# Mutating a minibinder against an archaeal C_GCAxxG_C_C family protein

A helical leucine sits among arginines and lysines at this site on a C_GCAxxG_C_C family protein from a Candidatus Bathyarchaeota archaeon. The structures and binding effects described here all come from computation, not from measurement.

Target: MLLMLTDKTKGMLVNKALHYFNVEGWNCAESVYMAIFLDYYGMNVTPKTVSAYGGGIARTGSICGAVNVGVMAISQRFGRESVRQHPSHTQRPVLAFLKQIVSEFGAINCSQITKCQLSKLEGIREFRNGNVKENVCTPLLRKVVETFLYVVEE

Starting binder, 83 residues: QQILTPEQFAEAKAVAREARAEMEEEAARGERGPESAEDDDILALLERLVEEYDEDPQGVSQEDQQDILDGMEYLKKTVLGLQ

That leucine is target L121. Binder I42 and L45, in helix 2, lie against it and target I124, while D67 in helix 3 hydrogen-bonds to the L121 backbone. Around them, binder D41 pairs with target R59, binder E63 and D64 pair with target K120, and binder E35 and E38 meet target R128. Each variant is made from the best design so far, the working design, and compared with it.

## E38S

If E38S is applied to the binder, predicted binding goes down. Binder E38 rests against target R128, whereas the serine variant has no reliable modelled pose. Serine may be too short to reach the arginine. The starting sequence remains the working design.

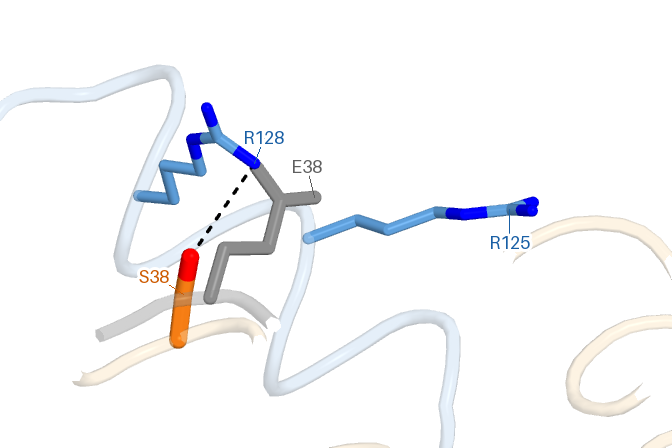
E38S near target R125 and R128, with the old side chain gray, the new one orange and target residues blue. In every panel, a dashed line is a polar contact in that particular model; a bond that most other predictions lack is treated as absent in the text.

## D41I/I42K/R48S

D41I/I42K/R48S is expected to weaken binding greatly, and is dropped. In the working design, binder D41 forms a salt bridge with target R59, I42 contacts target L121 and I124, and R48 grazes target S119. The variant cannot be placed with confidence. Losing an acid and putting a lysine against hydrophobic residues both look costly, but their effects cannot be separated.

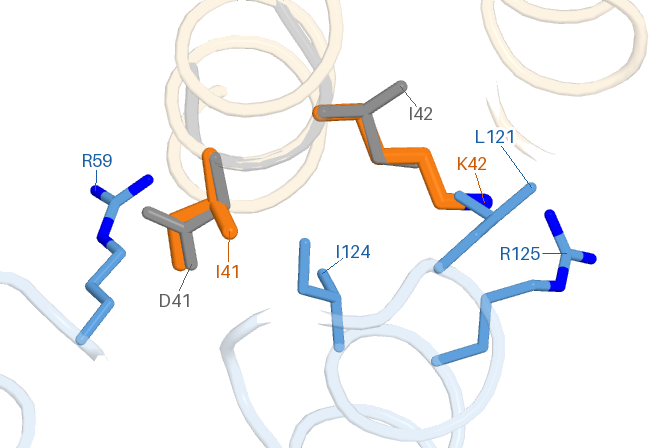
D41I and I42K laid onto the earlier design's pose, with target R59, L121, I124 and R125.

## L45F

The binder with L45F is a much weaker predicted hit than the working design. Binder L45 nestles against target K120, L121 and I124, and with phenylalanine the pose becomes uncertain. The rigid ring is hydrophobic too, but probably fits this space poorly. Leucine stays.

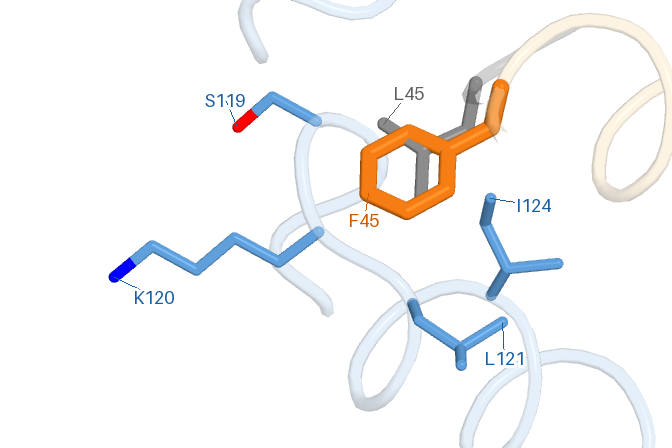
L45F with target S119, K120, L121 and I124.

## E38Y

What E38Y does to predicted binding is improve it greatly. Where glutamate meets only target R128, tyrosine lies against target I124, R125 and R128. Binder E35 also gains a salt bridge with R128. The ring plausibly offers a broad face to the isoleucine and the arginine side chains, while E35 answers the charge. This variant becomes the working design.

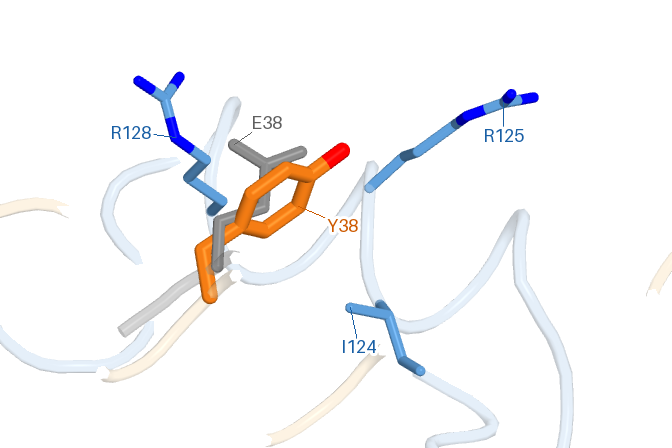
E38Y with target I124, R125 and R128.

## D41E

With D41E applied, computed binding falls sharply. Glutamate keeps both the salt bridge to target R59 and the contact with target I124, and also leans against R59, so the contacts do not explain the loss. The extra methylene may strain a geometry that suits aspartate. Binder D41 is retained.

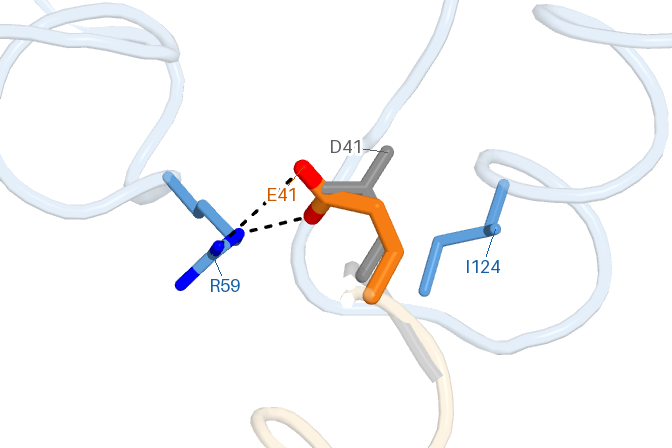
D41E with target R59 and I124.

## D67V

D67V is expected to weaken binding severely. Binder D67 touches target L121 and hydrogen-bonds to its backbone, while the valine variant finds no dependable pose. A valine side chain cannot make that bond, which suggests that a polar anchor matters here even beside a leucine. The mutation is discarded.

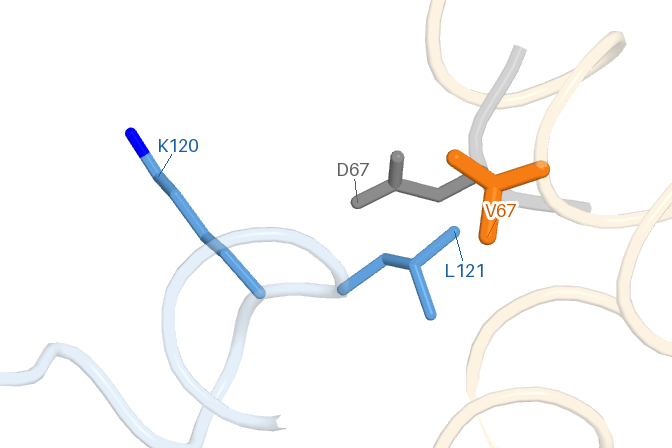
D67V with target K120 and L121.

## Y38I/D70E

The binder with Y38I/D70E is a weaker predicted hit than the working design, and is set aside. Isoleucine keeps contact with target R125 and R128 but loses target I124. Binder E70 settles against target L121, which D70 only brushes. Target R128 trades its salt bridge with binder E35 for one with D41, and also meets binder A37. Losing the ring is a plausible cause, though neither mutation is tested alone.

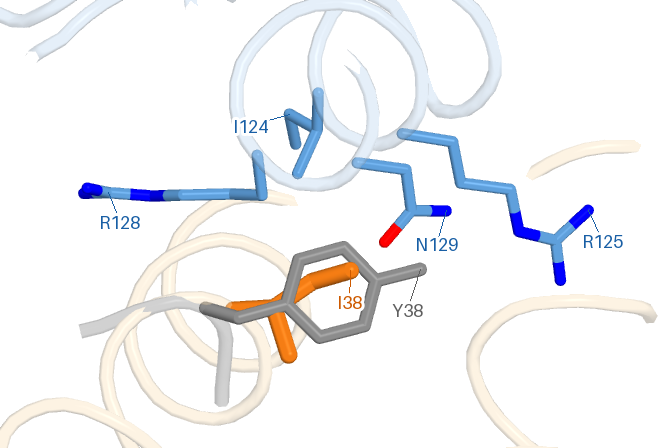
Y38I with target I124, R125, R128 and N129.

## E18A/A37D/I42V

E18A/A37D/I42V improves predicted binding, and all three mutations are carried forward. Binder A37 has no lasting target contact, but D37 forms a salt bridge with target K133. V42 touches target L121 as I42 does, and position 18 in helix 1 stays off the interface. The new charge pair is the most visible explanation, although the gain belongs to the set.

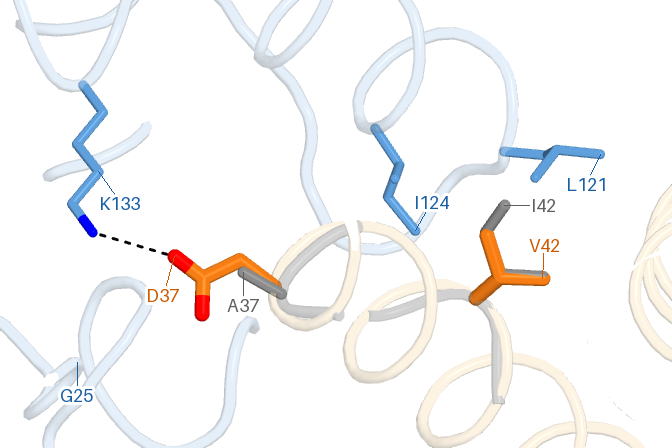
I42V and A37D with target G25, L121, I124 and K133.

## A44Y/D64W

If A44Y/D64W is applied, modelled binding goes down. Binder Y44 keeps alanine's contact with target R59 and adds a hydrogen bond to the backbone of target A58. However, W64 only skims target S119 and K120, giving up the salt bridge from D64 to K120, and binder R48 loses its hydrogen bond to the S119 backbone. These losses may outweigh the new bond. Neither mutation is kept.

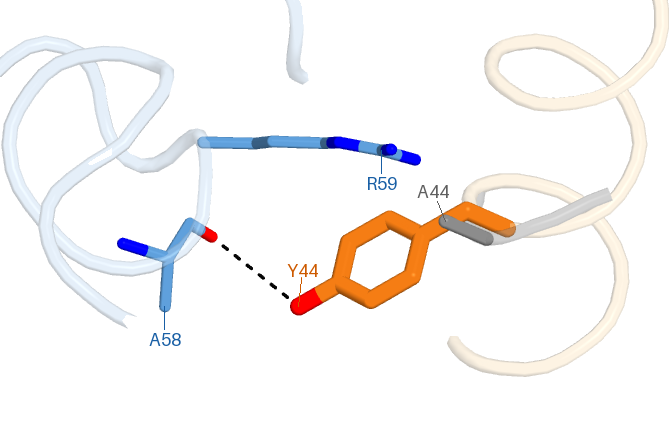
A44Y with target A58 and R59.

## A44L/E63M

A44L/E63M is expected to weaken binding substantially. Binder L44 contacts target R59, as alanine does. Binder E63 lies along target K120 and pairs with its charge, whereas M63 makes no persistent contact. The missing salt bridge is a likely cause, though a cost from the larger residue at 44 cannot be excluded. The working design stands.

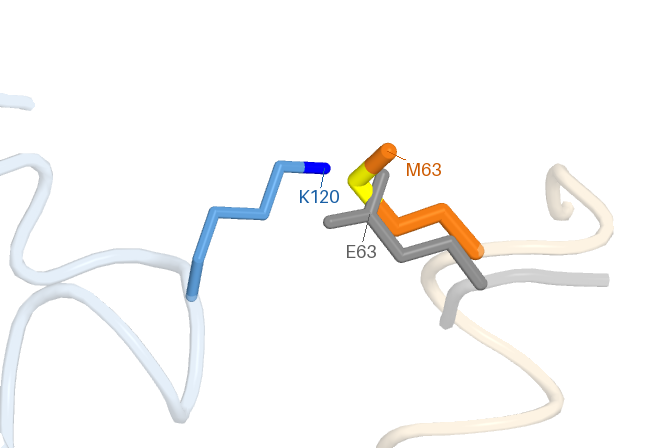
E63M with target K120.

## P34A

The binder with P34A is a comparable predicted hit to the working design. Neither proline nor alanine at this binder loop position holds a contact with the target, and proline's rigidity appears to matter little. With no clear gain, P34 stays.

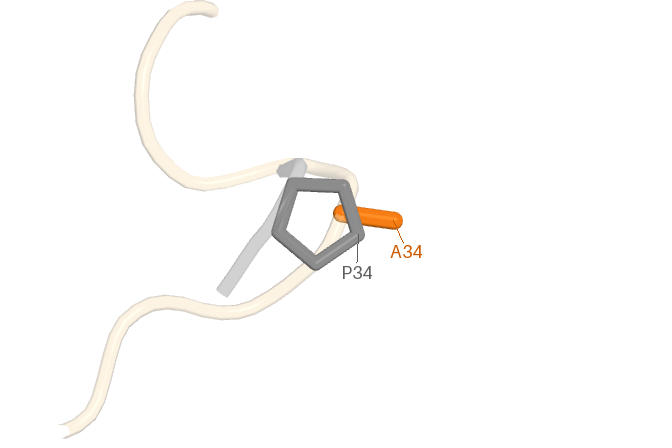
P34A, with no target residue close enough to be drawn.

## E35D/Y38W

E35D/Y38W sharply reduces predicted binding, and is not adopted. Binder D35 still pairs with target R128, and W38 meets target I124, R125 and R128 just as tyrosine does. The contacts leave the drop unexplained. The shorter acid, the bulkier ring or both could fit less well.

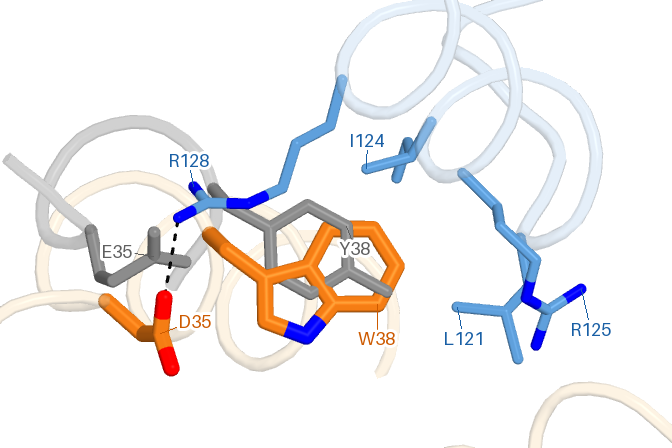
Y38W and E35D with target L121, I124, R125 and R128.

## R48A

With R48A applied, computed binding goes down. Binder R48 hydrogen-bonds to the backbone of target S119, and alanine loses touch with the target. As this mutation comes alone, it suggests that the arginine's reach and hydrogen bond are useful even against a positively charged site. R48 remains.

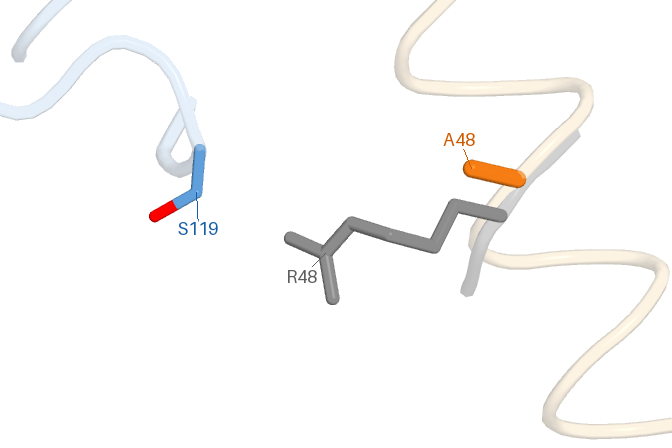
R48A with target S119.

## D70E/G71S

D70E/G71S is expected to improve binding, and becomes the working design. Binder D70 only grazes target L121 and R125, but the longer E70 rests on L121 and forms a salt bridge with R125. S71, like glycine, hardly meets L121, and binder V42 loses its contact there.

The added reach may help, and serine may steady helix 3 relative to glycine. Neither gets sole credit: D70E also appears in the weaker Y38I/D70E variant, where this salt bridge is absent.

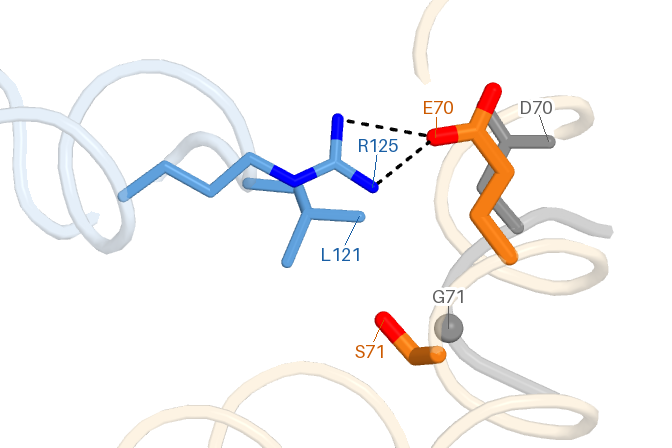
D70E and G71S with target L121 and R125.

## Y38I/R48Y/D64A

The binder with Y38I/R48Y/D64A is a far weaker predicted hit, and is dropped. Binder I38 keeps only target R128, losing I124 and R125. Y48 gives up the hydrogen bond to target S119, and A64 the salt bridge to target K120. Binder V42 regains target L121, while binder A44 leaves target R59. With so much lost together, the cost cannot be assigned to one mutation.

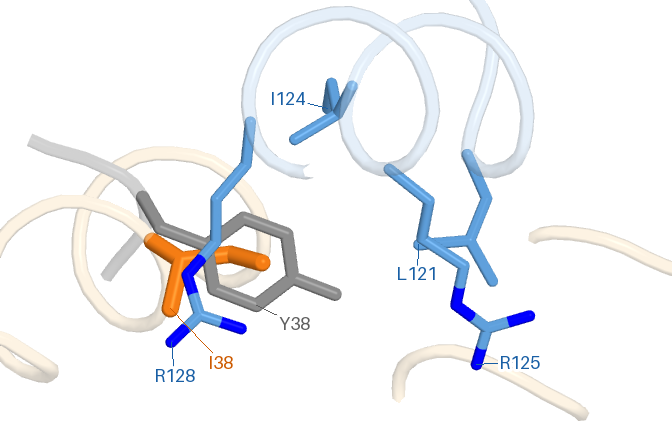
Y38I with target L121, I124, R125 and R128.

## D41E/L45Q/E63S

D41E/L45Q/E63S greatly reduces predicted binding, and yields no trustworthy pose. Glutamine puts a polar amide where binder L45 meets target K120, L121 and I124, and serine removes the charge that pairs binder E63 with K120. D41E, facing target R59, is already unfavorable alone, so this variant says little about the other two. None is carried forward.

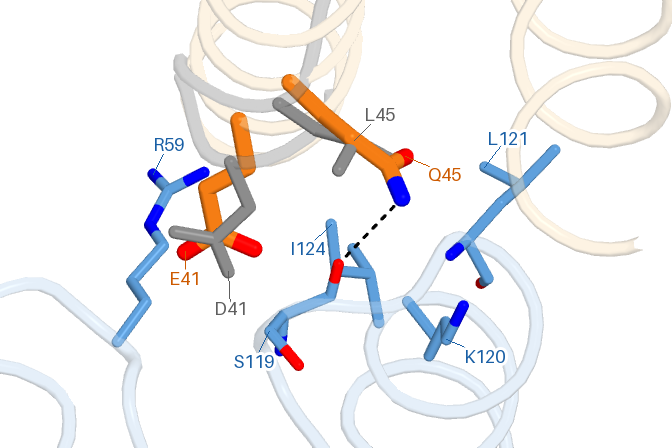
L45Q and D41E with target R59, S119, K120, L121 and I124.

## L45I

If L45I is applied, modelled binding drops steeply. Isoleucine still meets target K120 and I124 but loses L121. Binder D67 loses its hydrogen bond to the L121 backbone, E70 leaves that leucine, and A44 leaves target R59, although V42 regains L121. Branching closer to the backbone seems to unsettle the whole interface. Together with L45F, this points to shape mattering as well as hydrophobicity. L45 stays.

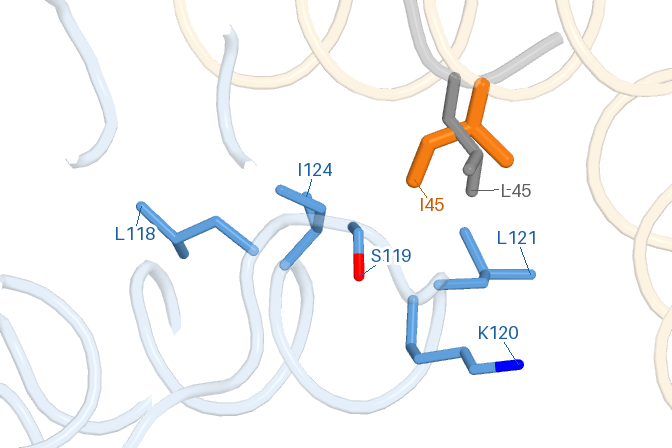
L45I with target L118, S119, K120, L121 and I124.

## What the target wants from a binder

The best design overall carries E18A/A37D/E38Y/I42V/D70E/G71S. It is predicted to bind far better than the start, with a confidently modelled interface.

Final binder: QQILTPEQFAEAKAVARAARAEMEEEAARGERGPESDYDDDVLALLERLVEEYDEDPQGVSQEDQQDILESMEYLKKTVLGLQ

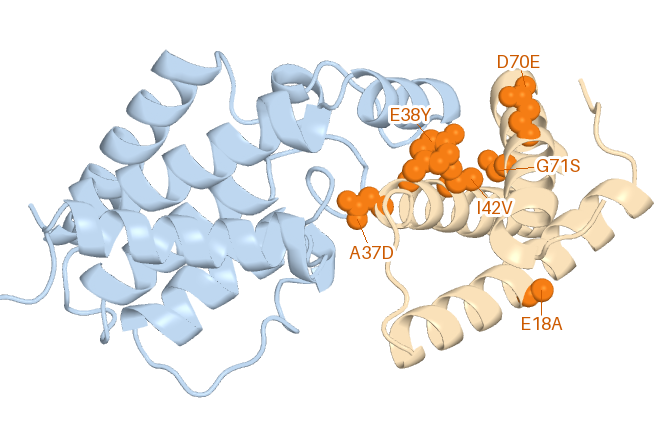
The final complex, with the target pale blue, the binder pale orange and side chains that differ from the start as orange spheres.

The predictions favor a closely fitted hydrophobic center. At binder position 45 they prefer leucine, against target K120, L121 and I124. At 38 they prefer tyrosine, spanning target I124, R125 and R128. Binder D67 anchors the backbone of target L121, and binder R48 that of target S119.

Around this center, the predictions favor acids facing the target's basic residues: binder E35 to R128, D37 to K133, D41 to R59, E63 and D64 to K120, and E70 to R125. Of these, only D41 is tested alone, and aspartate is clearly preferred to glutamate. Binder A44 against target R59 and binder R32 against target G25 complete the interface.

The predictions argue against phenylalanine or isoleucine at 45, serine at 38, valine at 67 and alanine at 48. With less certainty, since the mutations come in groups, they also disfavor isoleucine or tryptophan at 38, lysine at 42, and removing the acids that face target K120. Keeping a side chain's charge or hydrophobicity is not enough at this site, where its length and shape also appear to count.